# Reading the interface of a minibinder against a calcineurin-like phosphoesterase

The starting design is a 71-residue minibinder modelled against a calcineurin-like phosphoesterase domain-containing protein from Pseudomonadota.

Target sequence, possibly a single domain: MPKSGPTHFVIDDHGPVRIIGLDVKIPGLHHGLIDEGAANWLDNVLAQAPDRPAIIMMHQPPFATHVPYLDAYCCHEGRRLAEVVSRYPAVERIVRGHVHRFMLVRFGETVLCTAPSTTAAIALQMRPDAQPASYIEPPGFLLHHWTEETGLVTHLVPIGSFPGPYTFA

Starting binder: RNFFEKIEELFEDDEELVERIEEIIDDFKDDDDDDEFVFVIISTTLSDGGPALVIITFNVKNDEADIFILR

Here is the predicted structure of the unmutated complex.
């Protein structure tokens, strides 16, 4: 029995910013793939409202992180995603989780960032023979604040109990 | 109010995370600038489904909030 295709989604009715989920998972595998179908779907969705700001969500990184076992689980054919989003300046951000480290990269004509973990972080190791490991770093999340005046501003927010705030000036 | 109940239920074992989210949302509730839209993006492991990316949206204009989970 044939399986249904990927589970992409668009949320257009919760404010001025479009939230687009791109399902790049390959069932049974750890790495992802951006095939022609996914790229064409995204292109069609963005073309329907090319001037509306958008945030794209996905799982596996479509770029090299230089952490060897994160790169083993990367999303293949990230160039297809970069080609699509480069045509739509209103894409403010591509955001992803799963890597358990904050990273920032230019991607196409937009900005891609990864969310940090609320628990353990993946250890930052770049030697080719590094073994998979975790590290206890401060947990956190991303706060994205959009206004018509400024567009999207992303804050990295640590989770914890910290002194302050202390007023100044 | 039932939005914060949803947050508490979703992250009930992580009280610091819940408090930070509520503080941020409460700060925007007191803001009367209705041209704002807030996204909170959380990469976590949920007790009922493993790794997830949780998106919390808050439309400041009408005090509407929603939660989306990408697994």
């Amino acid at each position: 029995m044939p399986k249904s295709g990927p589970t992409h989604f668009v949320i257009d009715d919760h404010g001025p910013v479009r939230i687009i989920g791109l399902d790049v998972k390959i069932p049974g595998l750890h790495h992802g793939l951006i095939d022609e179908g996914a790229a064409n779907w995204l292109d069609n969705v963005l073309a329907q409202a090319p001037d509306r700001p958008a945030i794209i969500m996905m799982h596996q990184p479509p770029f090299a992180t230089h952490v060897p076992y994160l790169d083993a689980y990367c999303c293949h054919e990230g160039r297809r995603l970069a080609e699509v989003v480069s045509r739509y300046p209103a894409v403010e951000r591509i955001v992803r989780g799963h890597v358990h480290r904050f990273m920032l990269v230019r991607f196409g004509e937009t900005v891609l960032c990864t969310a940090p973990s609320t628990t353990a972080a993946i250890a930052l190791q770049m030697r080719p023979d590094a073994q998979p490991a975790s590290y206890i770093e401060p947990p956190g999340f991303l706060l994205h604040h959009w206004t018509e005046e400024t567009g999207l501003v992303t804050h990295l927010v640590p989770i914890g109990s910290f002194p302050g705030p202390y007023t100044f000036a | 109010r039932n939005f914060f109940e949803k947050i508490e239920e979703l992250f009930e074992d992580d009280e610091e995370l819940v408090e930070r989210i509520e503080e941020i949302i409460d700060d925007f509730k007191d803001d009367d600038d209705d041209d704002e839209f807030v996204f909170v993006i959380i990469s976590t492991t949920l007790s009922d489904g493993g790794p997830a990316l949780v998106i919390i949206t808050f439309n400041v204009k009408n005090d509407e909030a929603d939660i989306f989970i990408l697994r």

All structures and outcomes here come from computational prediction, with no assay behind them.

The binder's first strand lies along the target, making backbone hydrogen bonds to target W146, H144, L142 and T118. Its second helix covers target F141 and L143, while its second and third strands reach target H14, M57 and H59. Each candidate is made from, and compared with, the best design so far, called the template.

## 1. D14P and F37H

Binder D14, in a loop, grazes target T118. Binder F37, on the first strand, rests against target H14, G15, P16, V17 and W146. The predicted outcome of the pair is a loss of binding.

P14 makes no steady contact. H37 hydrogen-bonds to the backbone of target H14 but stops packing against G15 and W146. Either reduced packing or proline's constraint on the loop could be responsible.

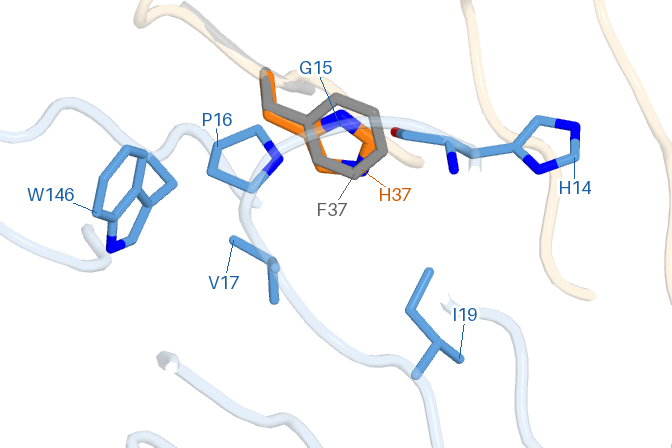
F37H near target H14, P16, V17 and W146, with the old side chain gray, the new one orange and target residues blue. Here and below, any dashes link polar atoms that lie close in one sampled model; a bond that most other predictions lack is treated as absent in the text.

## 2. I41T

Binder I41, on the first strand, touches target M57, V95 and H144. The prediction flags I41T as probably tighter than the template.

Threonine keeps those contacts and adds a hydrogen bond to target H144. Its branched shape suits a strand, as isoleucine's does, and its hydroxyl plausibly gives the histidine a polar partner. This candidate becomes the template.

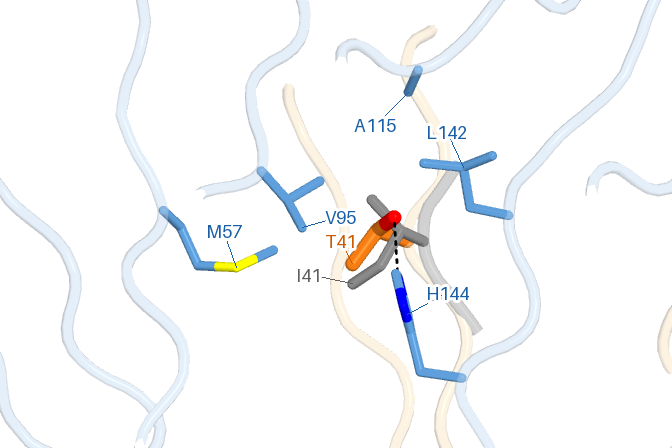
I41T beside target M57, V95, L142 and H144.

## 3. D14N

Binder D14 only brushes target T118. If D14N is made, predicted binding is likely to be comparable.

N14 hydrogen-bonds to the backbone of target T118, but a bond at the interface's edge may simply replace one to water. The template stays.

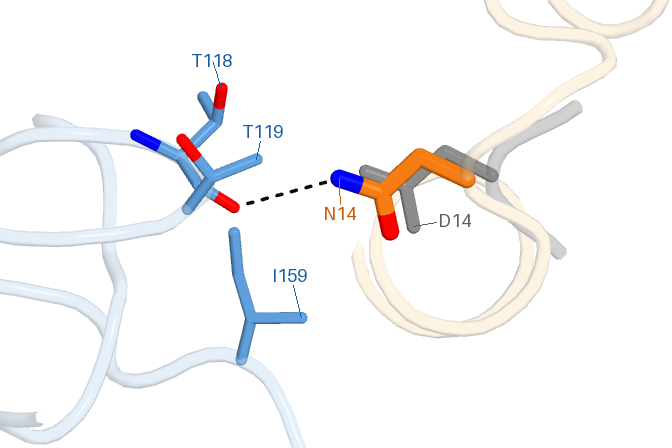
D14N near target T118, T119 and I159.

## 4. S43N

Binder S43, on the first strand, touches target A115 and hydrogen-bonds to the backbone of H98. The computed outcome of S43N is no real change in binding.

N43 adds bonds to the backbone of target V99 and A115, and contact with G97. The cost of burying a larger polar group may offset these gains. Serine is retained.

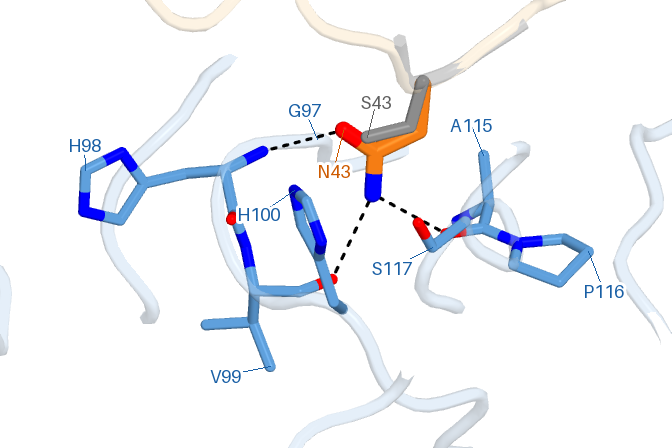
S43N among target G97, H98, V99 and A115.

## 5. F37Q and F39M

Binder F37 lies against the target's H14 to V17 loop, I19 and W146. Its strand neighbour F39 touches target I19, I55, H144 and L152. This pair is flagged as probably tighter than the template in the model.

Q37 hydrogen-bonds to the backbone of target H14 and V17, while M39 fits against target V17, I19 and H144. Glutamine may satisfy the loop's backbone while flexible methionine adapts to the nonpolar surface, but neither can be credited alone. Both join I41T in the template.

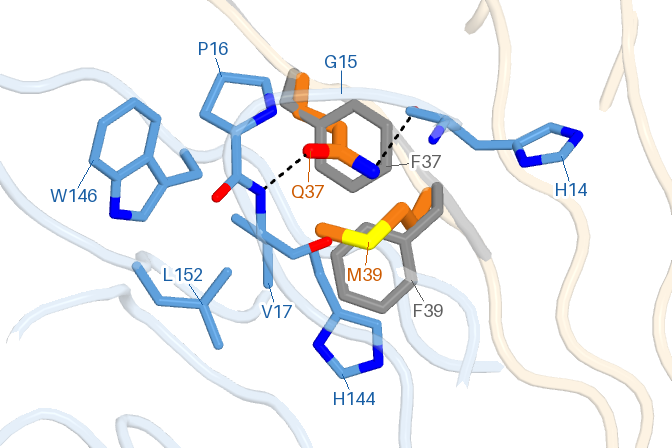
F37Q and F39M with target H14, V17, H144 and W146.

## 6. D14N and D33I

Of these binder loop residues, D14 skims target T118 and D33 has no stable partner. With both substitutions, binding is expected to be comparable.

N14 still only skims the target, and I33 finds no lasting contact, which probably explains the indifference. Neither is kept.

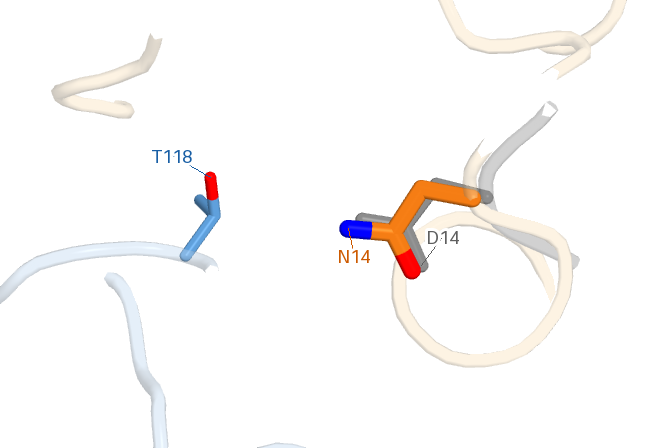
D14N beside target T118.

## 7. S43N and P51E

Binder S43 meets target H98 and A115, while second-strand P51 just reaches target H59. The predicted outcome is essentially unchanged binding.

N43 bonds to the backbone of target A115 instead of H98, and E51 hydrogen-bonds to target H100. Binder L70, however, loses contact with target H59, so gains and losses may cancel. The template stands.

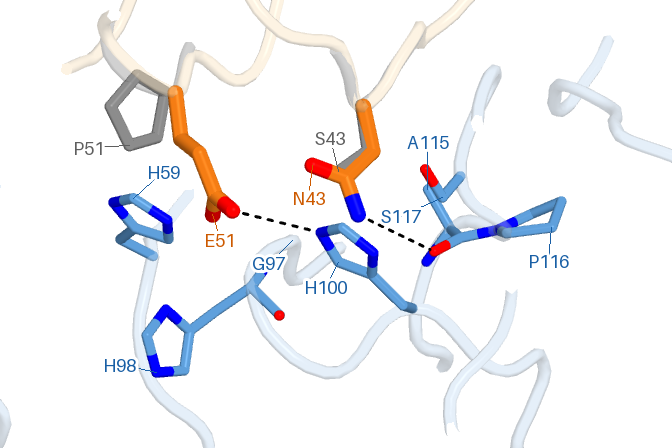
S43N and P51E near target H59, H98, H100 and A115.

## 8. N59D

Binder N59, on the second strand, has no consistent target contact. The prediction marks N59D as probably indistinguishable from the template.

Aspartate is equally unengaged, so its charge presumably matters little here. It is not adopted.

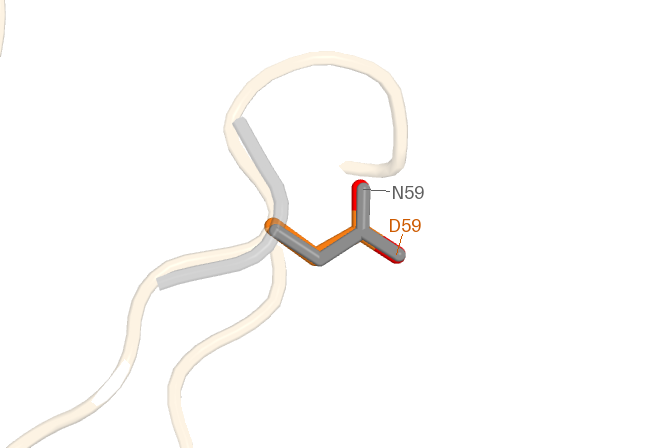
N59D, with no target residue close enough to draw.

## 9. I21A and N59D

Binder I21, on the second helix, presses against target F141, while binder N59 lies off the interface. If both are replaced, modelled binding is likely to be poorer.

A21 hardly reaches target F141, and binder L17 loses that ring too. Since N59D alone is neutral, I21A is the likely cause, probably by thinning the hydrophobic cover over the ring.

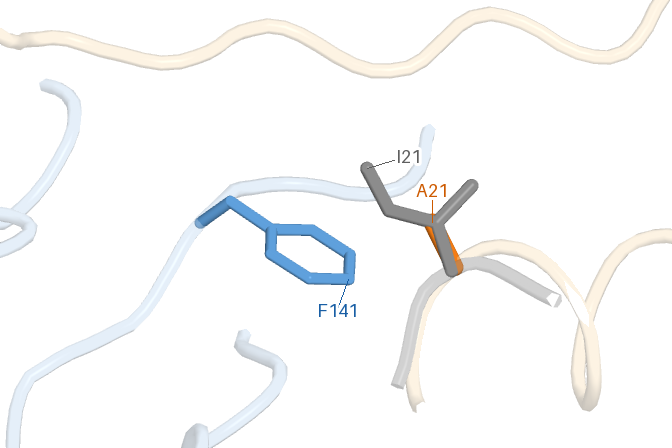
I21A facing target F141.

## 10. E36K and I42L

Binder loop residue E36 hydrogen-bonds to target H145 and touches T147. First-strand I42 sits against target F141. The computed result of the pair is no real change in binding.

K36 keeps only target T147, while L42 holds target F141 and adds T118. The glutamate's bond seems dispensable and leucine an adequate stand-in, though their effects could offset each other. Neither carries forward.

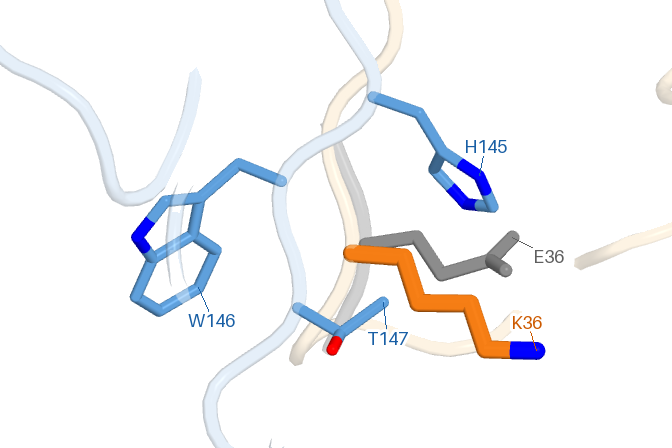
E36K beside target H145, W146 and T147.

## 11. L53E

Binder L53, on the second strand, nestles against target M57, R96 and G97. L53E is flagged by the prediction as probably looser than the template.

E53 hydrogen-bonds to the backbone of target G97 and H98 but gives up M57 and R96. The new bonds probably cannot repay the lost packing and the cost of stripping water from a charge.

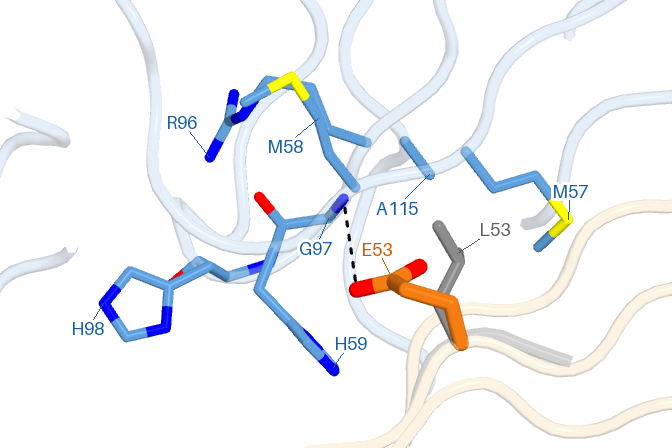
L53E among target M57, R96, G97 and H98.

## 12. M39L and L53T

Binder M39 touches target V17, I19 and H144, and binder L53 touches target M57, R96 and G97. With these substitutions, binding is expected to be poorer.

L39 trades target V17 for target I55. T53 bonds to the backbone of target G97 but loses M57. That echoes L53E and suggests the methionine contact matters, although M39L may contribute.

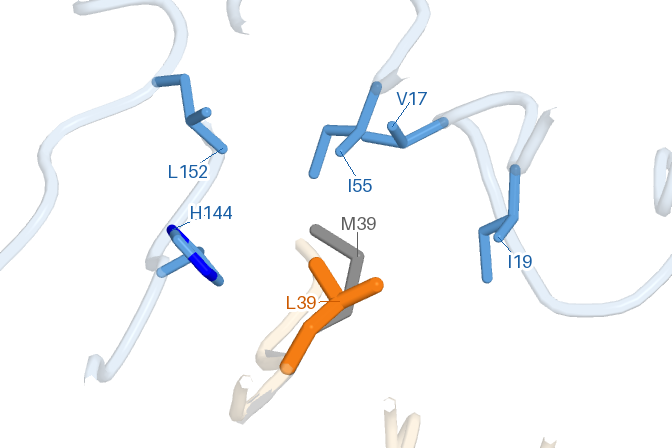
M39L with target V17, I19, I55 and H144.

## 13. E36S

Binder E36 contacts target H145 and T147. The predicted outcome of E36S is no appreciable change in binding.

Serine makes only glancing contacts and loses the hydrogen bond to target H145, suggesting that this bond contributes little. The template keeps glutamate.

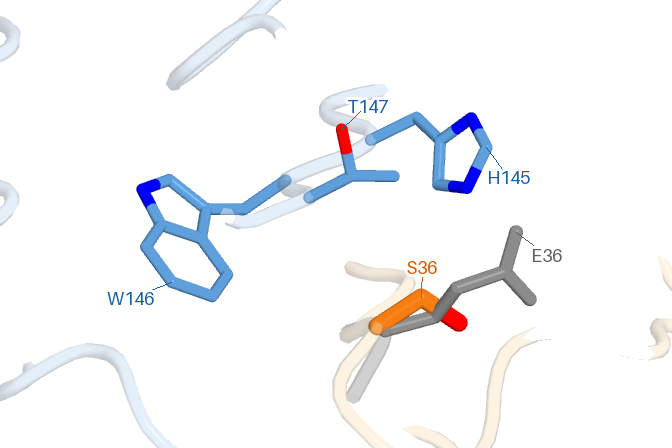
E36S near target H145, W146 and T147.

## 14. M39K and I55V

Binder M39 meets target V17, I19 and H144, and binder I55, on the second strand, meets target I19 and M57. The prediction flags this pair as probably far looser than the template.

The model cannot place this candidate reliably, so contacts offer no explanation. A lysine charge in largely nonpolar surroundings is a plausible cause, but the smaller valine may also cost packing.

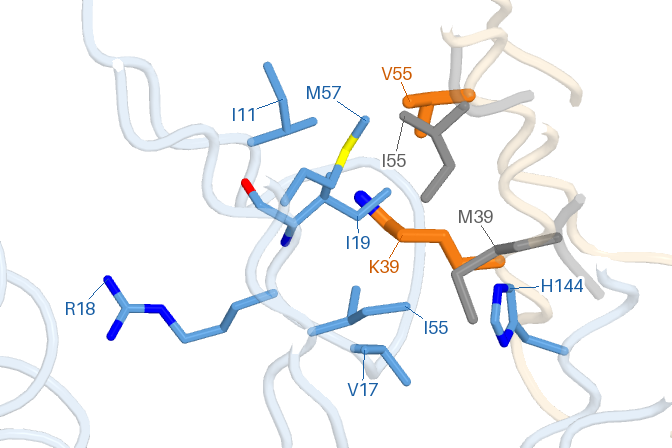
M39K and I55V, laid onto the template's pose, near target V17, I19, M57 and H144.

## 15. I69R and L70F

On the binder's third strand, I69 grazes target F9. Binder L70 packs against target F9, M57, M58 and H59, with a backbone hydrogen bond to H59. If both are substituted, predicted binding is likely to be poorer.

R69 has no steady partner. F70 additionally reaches target G21, L22 and D23 but loses the hydrogen bond, and binder F68 loses target F9. The larger ring may displace the strand, though the arginine's effect cannot be separated.

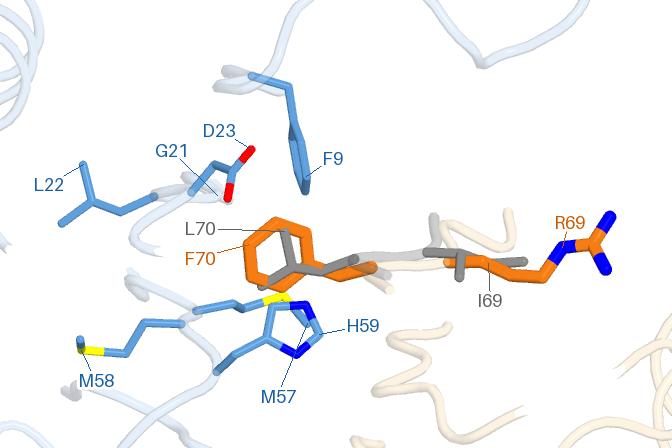
L70F and I69R near target F9, G21, M57 and H59.

## 16. E36D and I42D

Binder E36 touches target H145 and T147, and binder I42 covers target F141. The computed outcome is a large loss of binding.

No trustworthy bound arrangement emerges. Because position 36 tolerates serine and lysine, suspicion falls on I42D, which would put a charge against an aromatic ring, though it is not tested alone.

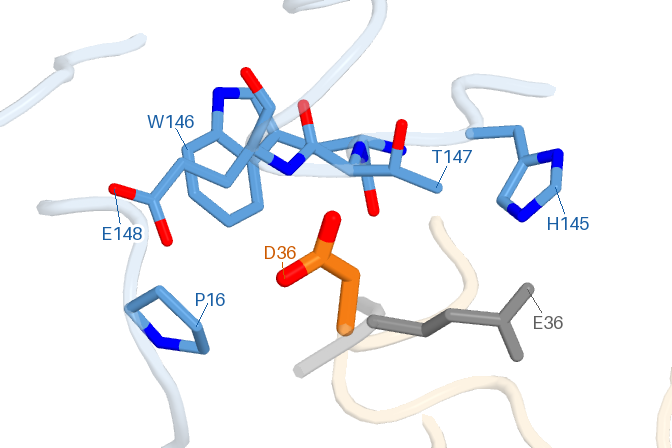
E36D, laid onto the template's pose, near target H145, T147 and E148.

## 17. L53K

Binder L53 lies against target M57, R96 and G97. L53K is marked as probably much looser than the template in the model.

K53 only brushes target M57, M58, H59 and G97, and binder L70 loses its backbone bond to target H59. As with glutamate and threonine, the likely problem is that a polar replacement cannot reproduce leucine's packing.

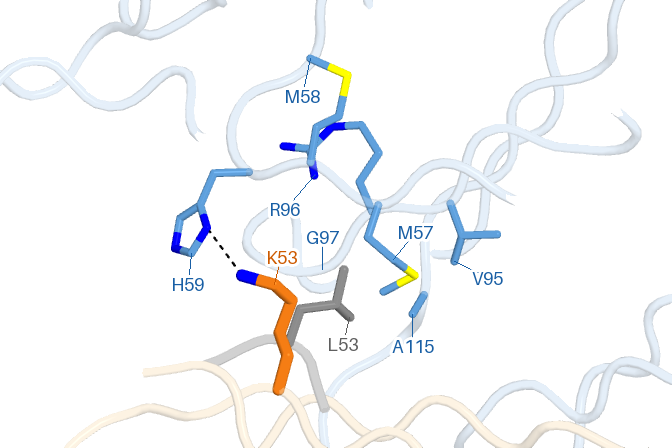
L53K among target M57, H59, R96 and G97.

## What this target wants

The best design is candidate 5, carrying I41T, F37Q and F39M. Its predicted binding is far better than the starting design's, and its interface is modelled with confidence.

Final binder: RNFFEKIEELFEDDEELVERIEEIIDDFKDDDDDDEQVMVTISTTLSDGGPALVIITFNVKNDEADIFILR

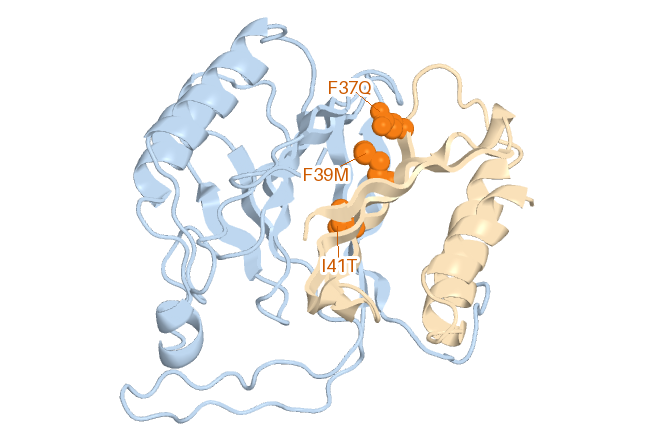
The final complex, target pale blue and binder pale orange, with side chains that differ from the start as orange spheres.

The predictions favor a first strand paired with the target's backbone through binder positions 37, 39, 41 and 43. Along it, they favor threonine at 41, bonded to target H144, and the combination of glutamine at 37 against the target loop with methionine at 39 beside target V17 and I19.

Around that strand, they favor hydrophobic side chains: isoleucine at binder 21 and isoleucine or leucine at 42 over target F141, and leucine at binder 53 against target M57. Paired substitutions give weaker support for keeping binder I55 and L70.

The predictions disfavor charge at binder 53, and probably at 39 and 42, as well as shrinking 21 or combining arginine at 69 with phenylalanine at 70. Binder positions 33, 36 and 59 appear tolerant. Extra hydrogen bonds at 14 or 43 bring no predicted gain, and those at 53 do not make up for lost hydrophobic packing.